# Side-chain replacements in a nanobody against an XRE family regulator

The target was an XRE family transcriptional regulator from Enterobacterales.

Target sequence: MTGFELRLWRKSLGWSRDRAAEELGVCLRSYKDYENAQEVRRAIVLATITLSVRGLMPVMSRPKISKTKVLEMLQRILP

Starting nanobody, numbered sequentially rather than by an antibody scheme: EVQLVESGGGLVKPGGSLRLSCAASGFTFDYYADAWFRQAPGKEREFVSKIDWDGSTNYADSVKGRFTISRDNAKNSLYLQMNSLRAEDTAVYYCARNELGYAPFGWIWGQGTLVTVSS

Predicted starting complex, target first:
């Protein structure tokens, strides 16, 4: 994941850099460095995946969604 | 095969309006986020608007109040109504779909449609 992809990710959520830093548990200066990096640290990548899974919980909790589909979504998103 | 095809780009004067369309095909999962992104010459691709599987919307601050995203599930189509266009809105506009919603990856991209805002 590039710093550019990280920037698009937070913008698609409607988040400021301040909010993204807070949600990722890092200081704003470190967050700005991540967005400018060619490769984002694996720990930060895993943190974005964790937040993304939390965002998918409402979809995965729908009464009509199959267990097979939930497992497919998790397999695609988890490393 | 999954595919997204944009249309409706063109030349428009400042203050004008334009409606972009995106036809989606080959997708079999009915839970996804649909979005518009844009890329101006010499700049990075940037987020414009998103509509989630539940119909909730989000907009970049630069387009709020001027642009409206909508989706017609029966036609499997995504739309962007652009009003009060400005020169800084000139870009190639891409539709995109992500079956993983908020994930930083999994976006499927269209080919893009050029919008030019000029007097």
């Amino acid at each position: 994941m590039t710093g550019f992809e990280l920037r698009l990710w937070r913008k698609s959520l409607g988040w400021s850099r301040d909010r993204a830093a807070e949600e990722l548990g890092v200081c704003l200066r470190s967050y700005k460095d991540y967005e400018n990096a060619q490769e984002v640290r694996r720990a930060i990548v895993l943190a974005t995946i964790t937040l993304s899974v939390r965002g998918l919980m409402p979809v995965m909790s729908r009464p009509k969604i199959s267990k097979t589909k939930v497992l497919e979504m998790l397999q695609r998103i988890l490393p | 095969e999954v595919q997204l095809v944009e249309s409706g780009g063109g030349l428009v004067k400042p203050g004008g309006s334009l409606r972009l369309s995106c036809a989606a095909s080959g997708f079999t999962f009915d839970y996804y986020a649909d979005a518009w992104f844009r890329q101006a010459p010499g700049k990075e691709r940037e987020f414009v608007s998103k509509i989630d599987w539940d119909g909730s919307t989000n907009y970049a601050d630069s387009v709020k109040g001027r642009f409206t995203i909508s989706r017609d599930n029966a036609k499997n189509s995504l739309y962007l109504q652009m009003n009060s266009l400005r020169a800084e809105d000139t870009a190639v506009y891409y539709c995109a779909r992500n079956e993983l919603g908020y994930a930083p990856f999994g976006w499927i991209w269209g080919q893009g449609t050029l919008v030019t805002v000029s007097s």

Every structure and every change in binding described here was computed, not measured.

## 1. Y102K

The CDR3 replacement Y102K was predicted to bind more weakly than the starting design, which remained the running best. The tyrosine had rested against target L13 and G55, with backbone hydrogen bonds to target W9 and S52. Lysine lost these contacts and sat near target R76, where the like charges probably repelled. A new salt bridge from binder D30 to target K69 did not make up the difference.

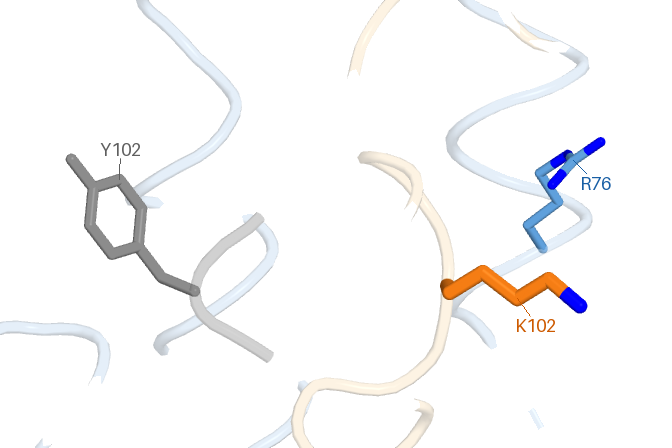
Y102K near target R76, with the old binder laid onto the new pose, the old side chain gray, the new one orange and the target blue. Dashes in these pictures mark polar contacts in a single prediction; the discussion ignores those that don't recur across predictions.

## 2. Y31D and P104I

Combining Y31D in CDR1 with P104I in CDR3 ranked far lower than the start. Binder Y31 had touched target V59 and hydrogen-bonded to R62, while binder P104 lay against target M1 and W9. The new complex could not be modelled reliably, so neither replacement could be singled out.

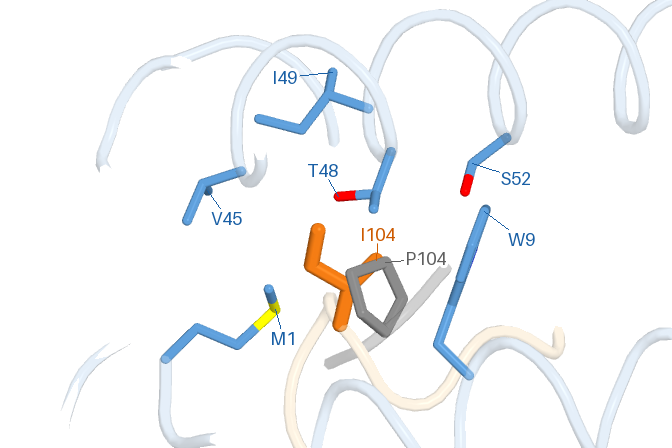
P104I among target M1, W9, V45, T48, I49 and S52.

## 3. E99Y and Y102E

Two CDR3 replacements, E99Y and Y102E, were together expected to hurt binding. The first removed the acid that had paired with target R76, and the second removed the ring beside target L13 and G55. Either loss could have mattered, but the position of the new side chains was uncertain.

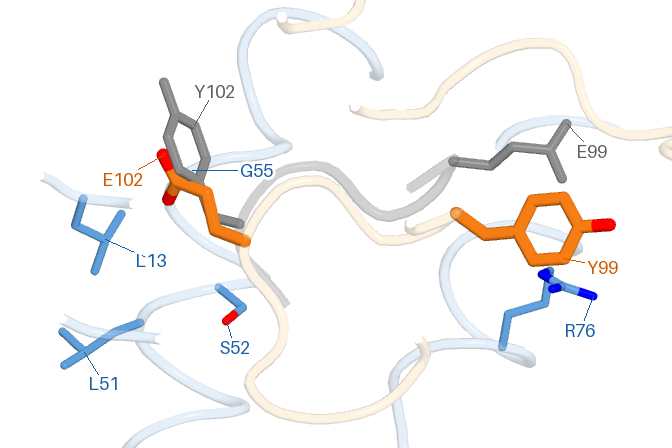
E99Y and Y102E with target L13, L51, S52, G55 and R76.

## 4. Y31N and F105M

The design carrying Y31N in CDR1 and F105M in CDR3 underperformed the start in silico. Asparagine still reached target V59 but lost the hydrogen bond to R62. Methionine left target I49 and I77, where the phenyl ring had sat, for target M1, which binder P104 no longer touched. Both aromatic positions gave up contacts, and their shares of the decline could not be separated.

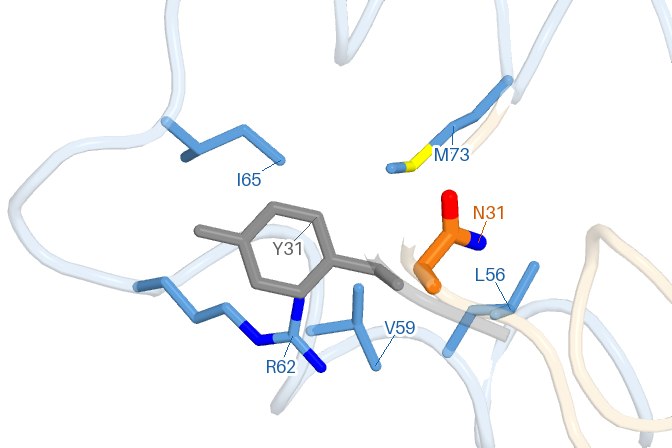
Y31N with target L56, V59, R62, I65 and M73.

## 5. L100R and Y102H

With L100R and Y102H in CDR3, predicted binding was essentially unchanged, and the start remained the running best. Arginine gave up leucine's contact with target I77 but stayed against target R76 and hydrogen-bonded to its backbone. Histidine kept target L13 and the backbone bond to W9, losing S52 and G55. Gains, including a salt bridge from binder D30 to target K69, may have balanced the losses.

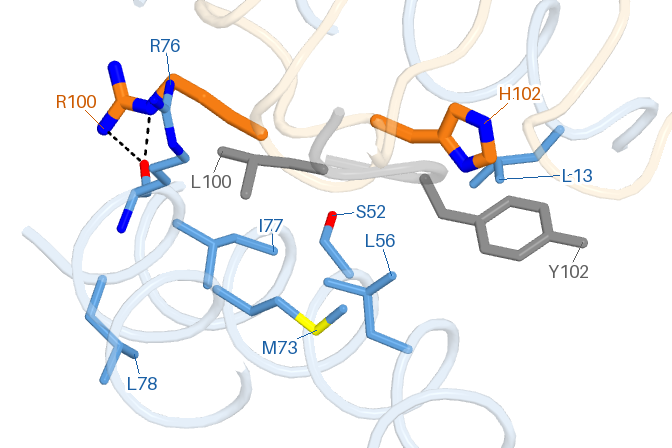
L100R and Y102H with target L13, S52, L56, R76 and I77.

## 6. F29E and Y31E

Placing two glutamates in CDR1, F29E and Y31E, was predicted to diminish binding. Binder F29 had lain against target K69 and M73, and binder Y31 against target V59 and R62. No dependable arrangement emerged for the variant. Despite its positive charges, this surface may have suited rings better, since lysine and arginine also offer long nonpolar stems.

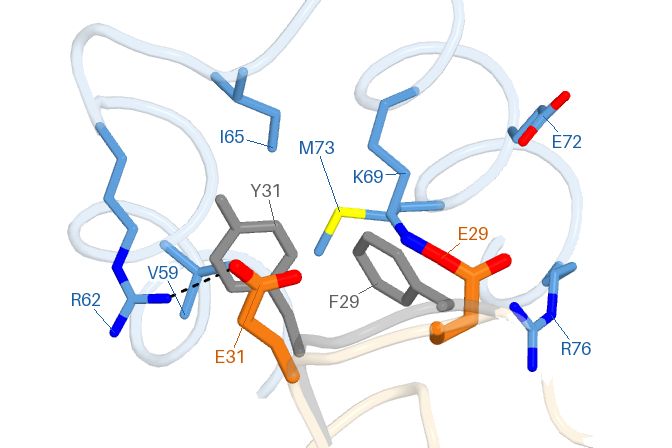
F29E and Y31E with target V59, R62, I65, K69 and M73.

## 7. N58L

N58L in CDR2 was predicted to bind more tightly than the start and became the running best. Asparagine had only grazed target S12, L13 and G14, where a helix gives way to a loop. Leucine settled against L13 and G14. A nonpolar side chain of similar size probably covered this patch without the cost of stripping water from an amide.

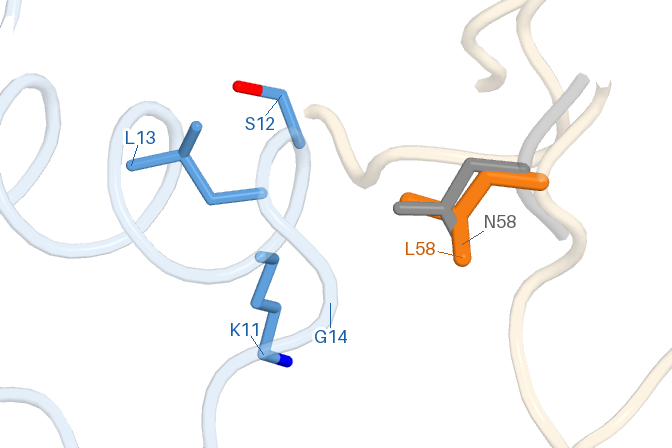
N58L beside target K11, S12, L13 and G14.

## 8. Y31D

Added alone to the N58L design, Y31D ranked lower. Aspartate kept the contact with target V59 and formed a salt bridge with R62, but the tyrosine's packing against target R62 and I65 disappeared. Binder F29 also lost target I65. The ring's broad surface was apparently worth more here than a complementary charge.

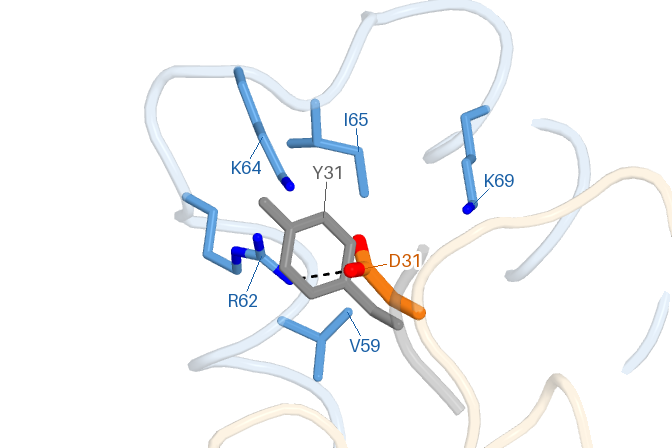
Y31D with target V59, R62, K64, I65 and K69.

## 9. K50M and L58V

The CDR2 pair K50M and L58V was predicted to bind far more weakly than the running best. Methionine could not supply the hydrogen bond that lysine had donated to the backbone of target S12, and valine had less reach than leucine toward target L13 and G14. Both explanations remained tentative because the variant could not be placed reliably.

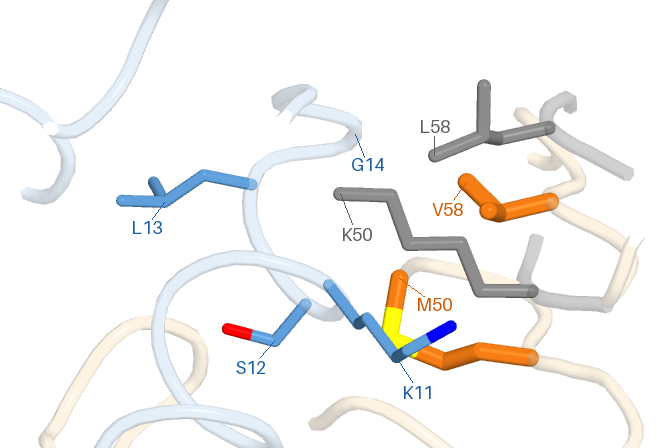
K50M and L58V with target K11, S12, L13 and G14.

## 10. D52S and L58N

D52S together with the reversion L58N, both in CDR2, underperformed the running best in silico. Binder position 52 made no lasting target contact as either residue. The restored asparagine only skimmed target L13 and G14. Given design 7, losing the leucine was the likelier cause, although an effect of D52S was not excluded.

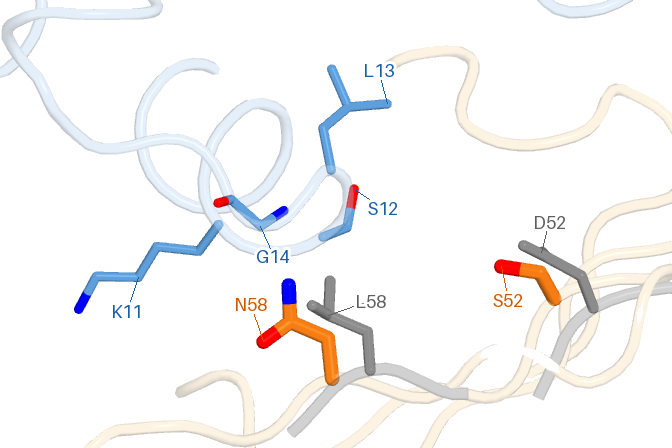
D52S and L58N with target K11, S12, L13 and G14.

## 11. P104K

The CDR3 replacement P104K was expected to hurt binding and was not kept. Proline had fitted against target M1 and W9, whereas lysine left both and merely brushed target R76. Binder Y31 also lost its hold on target R62. The compact proline ring probably suited this nonpolar spot and may have helped to shape the loop.

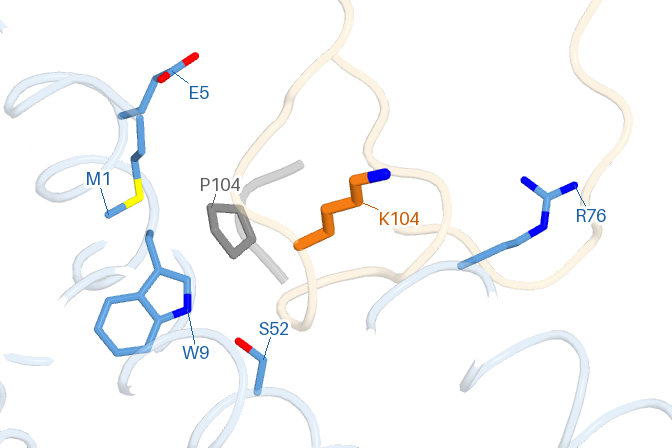
P104K with target M1, E5, W9, S52 and R76.

## 12. K50N and Y102R

K50N in CDR2 with Y102R in CDR3 ranked far higher, and both joined N58L in the running best. Asparagine preserved the hydrogen bond to the backbone of target S12 with a shorter, neutral side chain. Arginine lay against target L13, as tyrosine had. Binder L100 gained target L56, while other contacts lapsed, including binder L58 with target G14.

These modest changes did not explain so large a gain, and neither replacement was tested alone. Positive charge at binder position 102 seemed an insufficient reason, since lysine there had ranked lower in design 1.

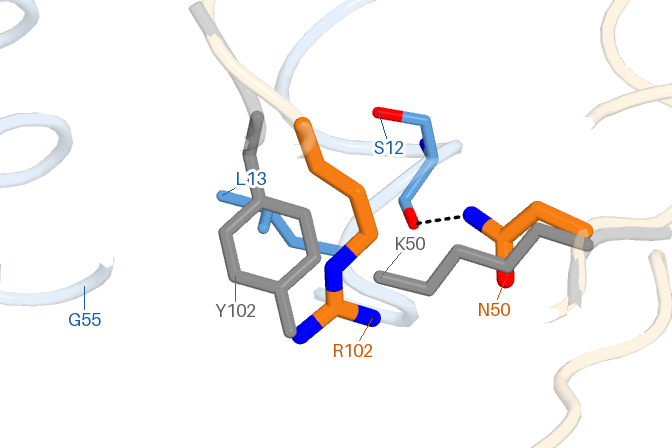
K50N and Y102R with target S12, L13 and G55.

## 13. F29D and F105P

F29D in CDR1 with F105P in CDR3 was predicted to diminish binding sharply. In the running best, binder F29 touched target V59, I65, K69 and M73, and binder F105 touched target I49 and I77. Removing both rings plausibly stripped nonpolar contact from separate patches, though there was no trustworthy structure to confirm it.

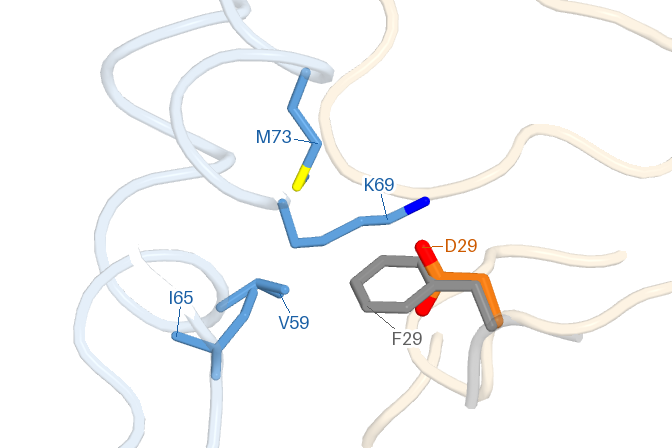
F29D, with the variant laid onto the earlier design's pose, beside target V59, I65, K69 and M73.

## 14. F105P

F105P on its own also ranked far lower than the running best. Proline touched target W9 instead of I49 and I77, and the binder shifted on the target. Binder F29 moved from target V59, I65 and K69 toward E72 and R76. The phenyl ring at 105 therefore seemed to help seat the whole nanobody, although proline's backbone constraint could also have contributed.

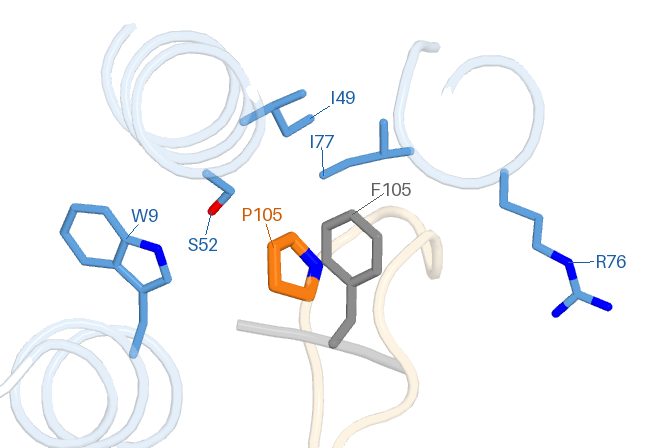
F105P with target W9, I49, S52, R76 and I77.

## 15. Y31L and P104M

The design with Y31L in CDR1 and P104M in CDR3 underperformed by a wide margin in silico. Leucine had no hydroxyl to bond with target R62, and methionine put a flexible chain where proline had met target M1 and W9. The modelled complex was too uncertain to show which mattered, but nonpolar character alone did not suffice for this pair.

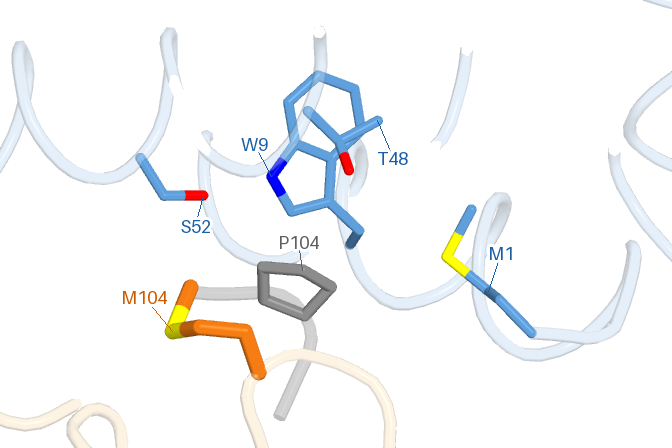
P104M with target M1, W9, T48 and S52.

## 16. G101V

G101V in CDR3 was predicted to bind much more weakly than the running best. Valine made fuller contact with target L56 than glycine had, but binder L100 lost that same residue, and binder F29 lost target V59 and I65. The branched side chain may have forced the loop out of a shape that glycine allowed, gaining a local contact at the expense of others.

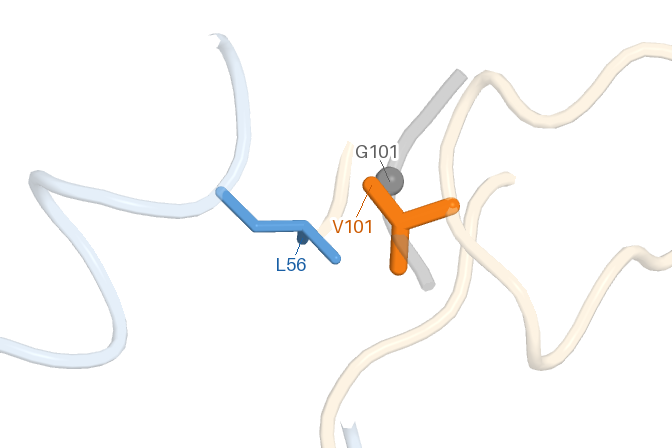
G101V beside target L56.

## 17. F105Y

The CDR3 replacement F105Y ranked far lower than the running best. The ring still met target I49 but no longer I77, and a regained contact between binder L58 and target G14 did not compensate. The added hydroxyl was probably too polar or too bulky for the space by these isoleucines.

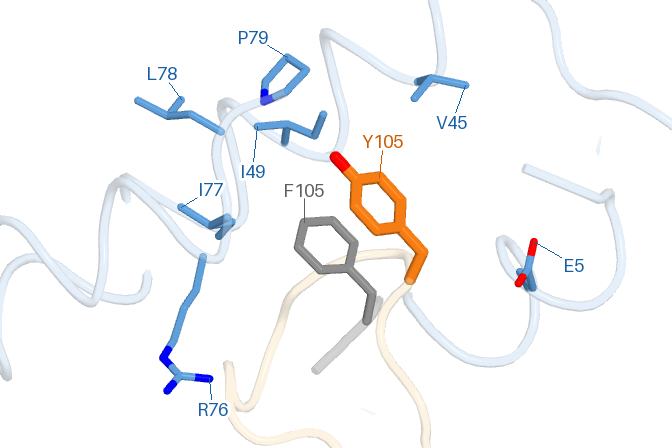
F105Y with target E5, V45, I49, R76 and I77.

## 18. F29D and L58H

F29D in CDR1 with L58H in CDR2 was expected to hurt binding severely. Aspartate formed a salt bridge with target K69 but gave up V59, I65 and M73, while histidine scarcely reached target L13. Target R62 paired with binder D30 and lost binder Y31. The new charge pairs apparently could not replace the lost packing, though the two replacements were not separated.

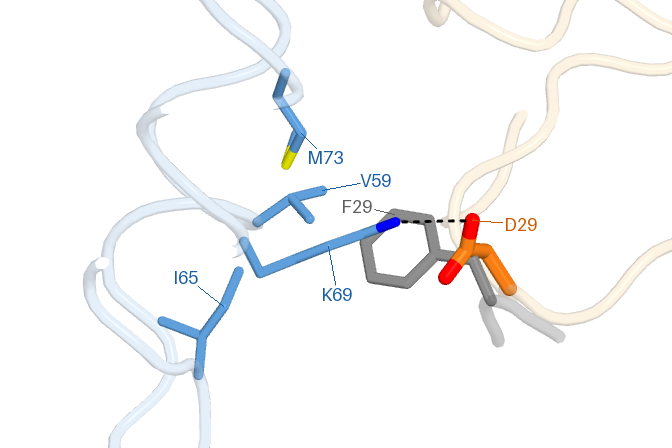
F29D with target V59, I65, K69 and M73.

## The overall best and what the target favors

Design 12, carrying K50N, N58L and Y102R, was the overall best. It ranked far higher than the start, and its interface was modelled with confidence.

Final sequence: EVQLVESGGGLVKPGGSLRLSCAASGFTFDYYADAWFRQAPGKEREFVSNIDWDGSTLYADSVKGRFTISRDNAKNSLYLQMNSLRAEDTAVYYCARNELGRAPFGWIWGQGTLVTVSS

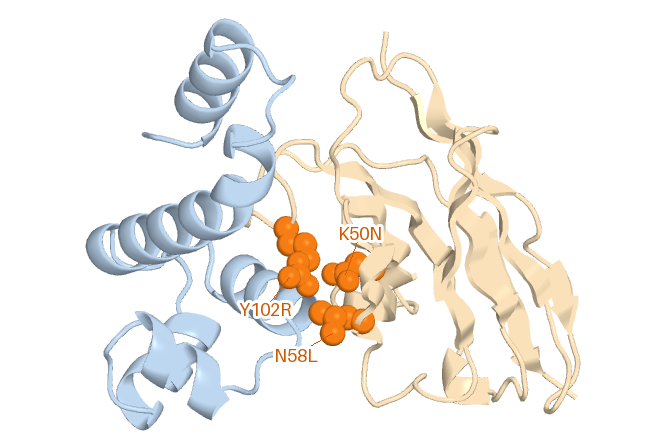
The whole final complex, with the target pale blue, the binder pale orange and the side chains from K50N, N58L and Y102R as orange spheres.

In CDR3, the predictions favored phenylalanine at 105 against target I49 and I77, proline at 104 against target M1 and W9, and glycine at 101. In CDR1 they favored rings: tyrosine at 31 for target V59 and R62 and, on the evidence of paired replacements only, phenylalanine at 29 for the patch around target I65 and M73.

Around target S12 and L13, they favored leucine at binder position 58, along with the combination of a hydrogen-bonding asparagine at 50 and arginine at 102. The modelled interface also retained salt bridges from binder E44 to target R7 and from binder E99 to target R76, plus packing by binder F37, R45, F47, W53 and L100, none of which was tested alone.

The predictions argued against trading the CDR1 rings for acids, even where a salt bridge formed, and against lysine at 102 or 104, valine at 101, and tyrosine or proline at 105. Overall, they favored closely fitted nonpolar contact, with polar bonds added where they left that fit intact.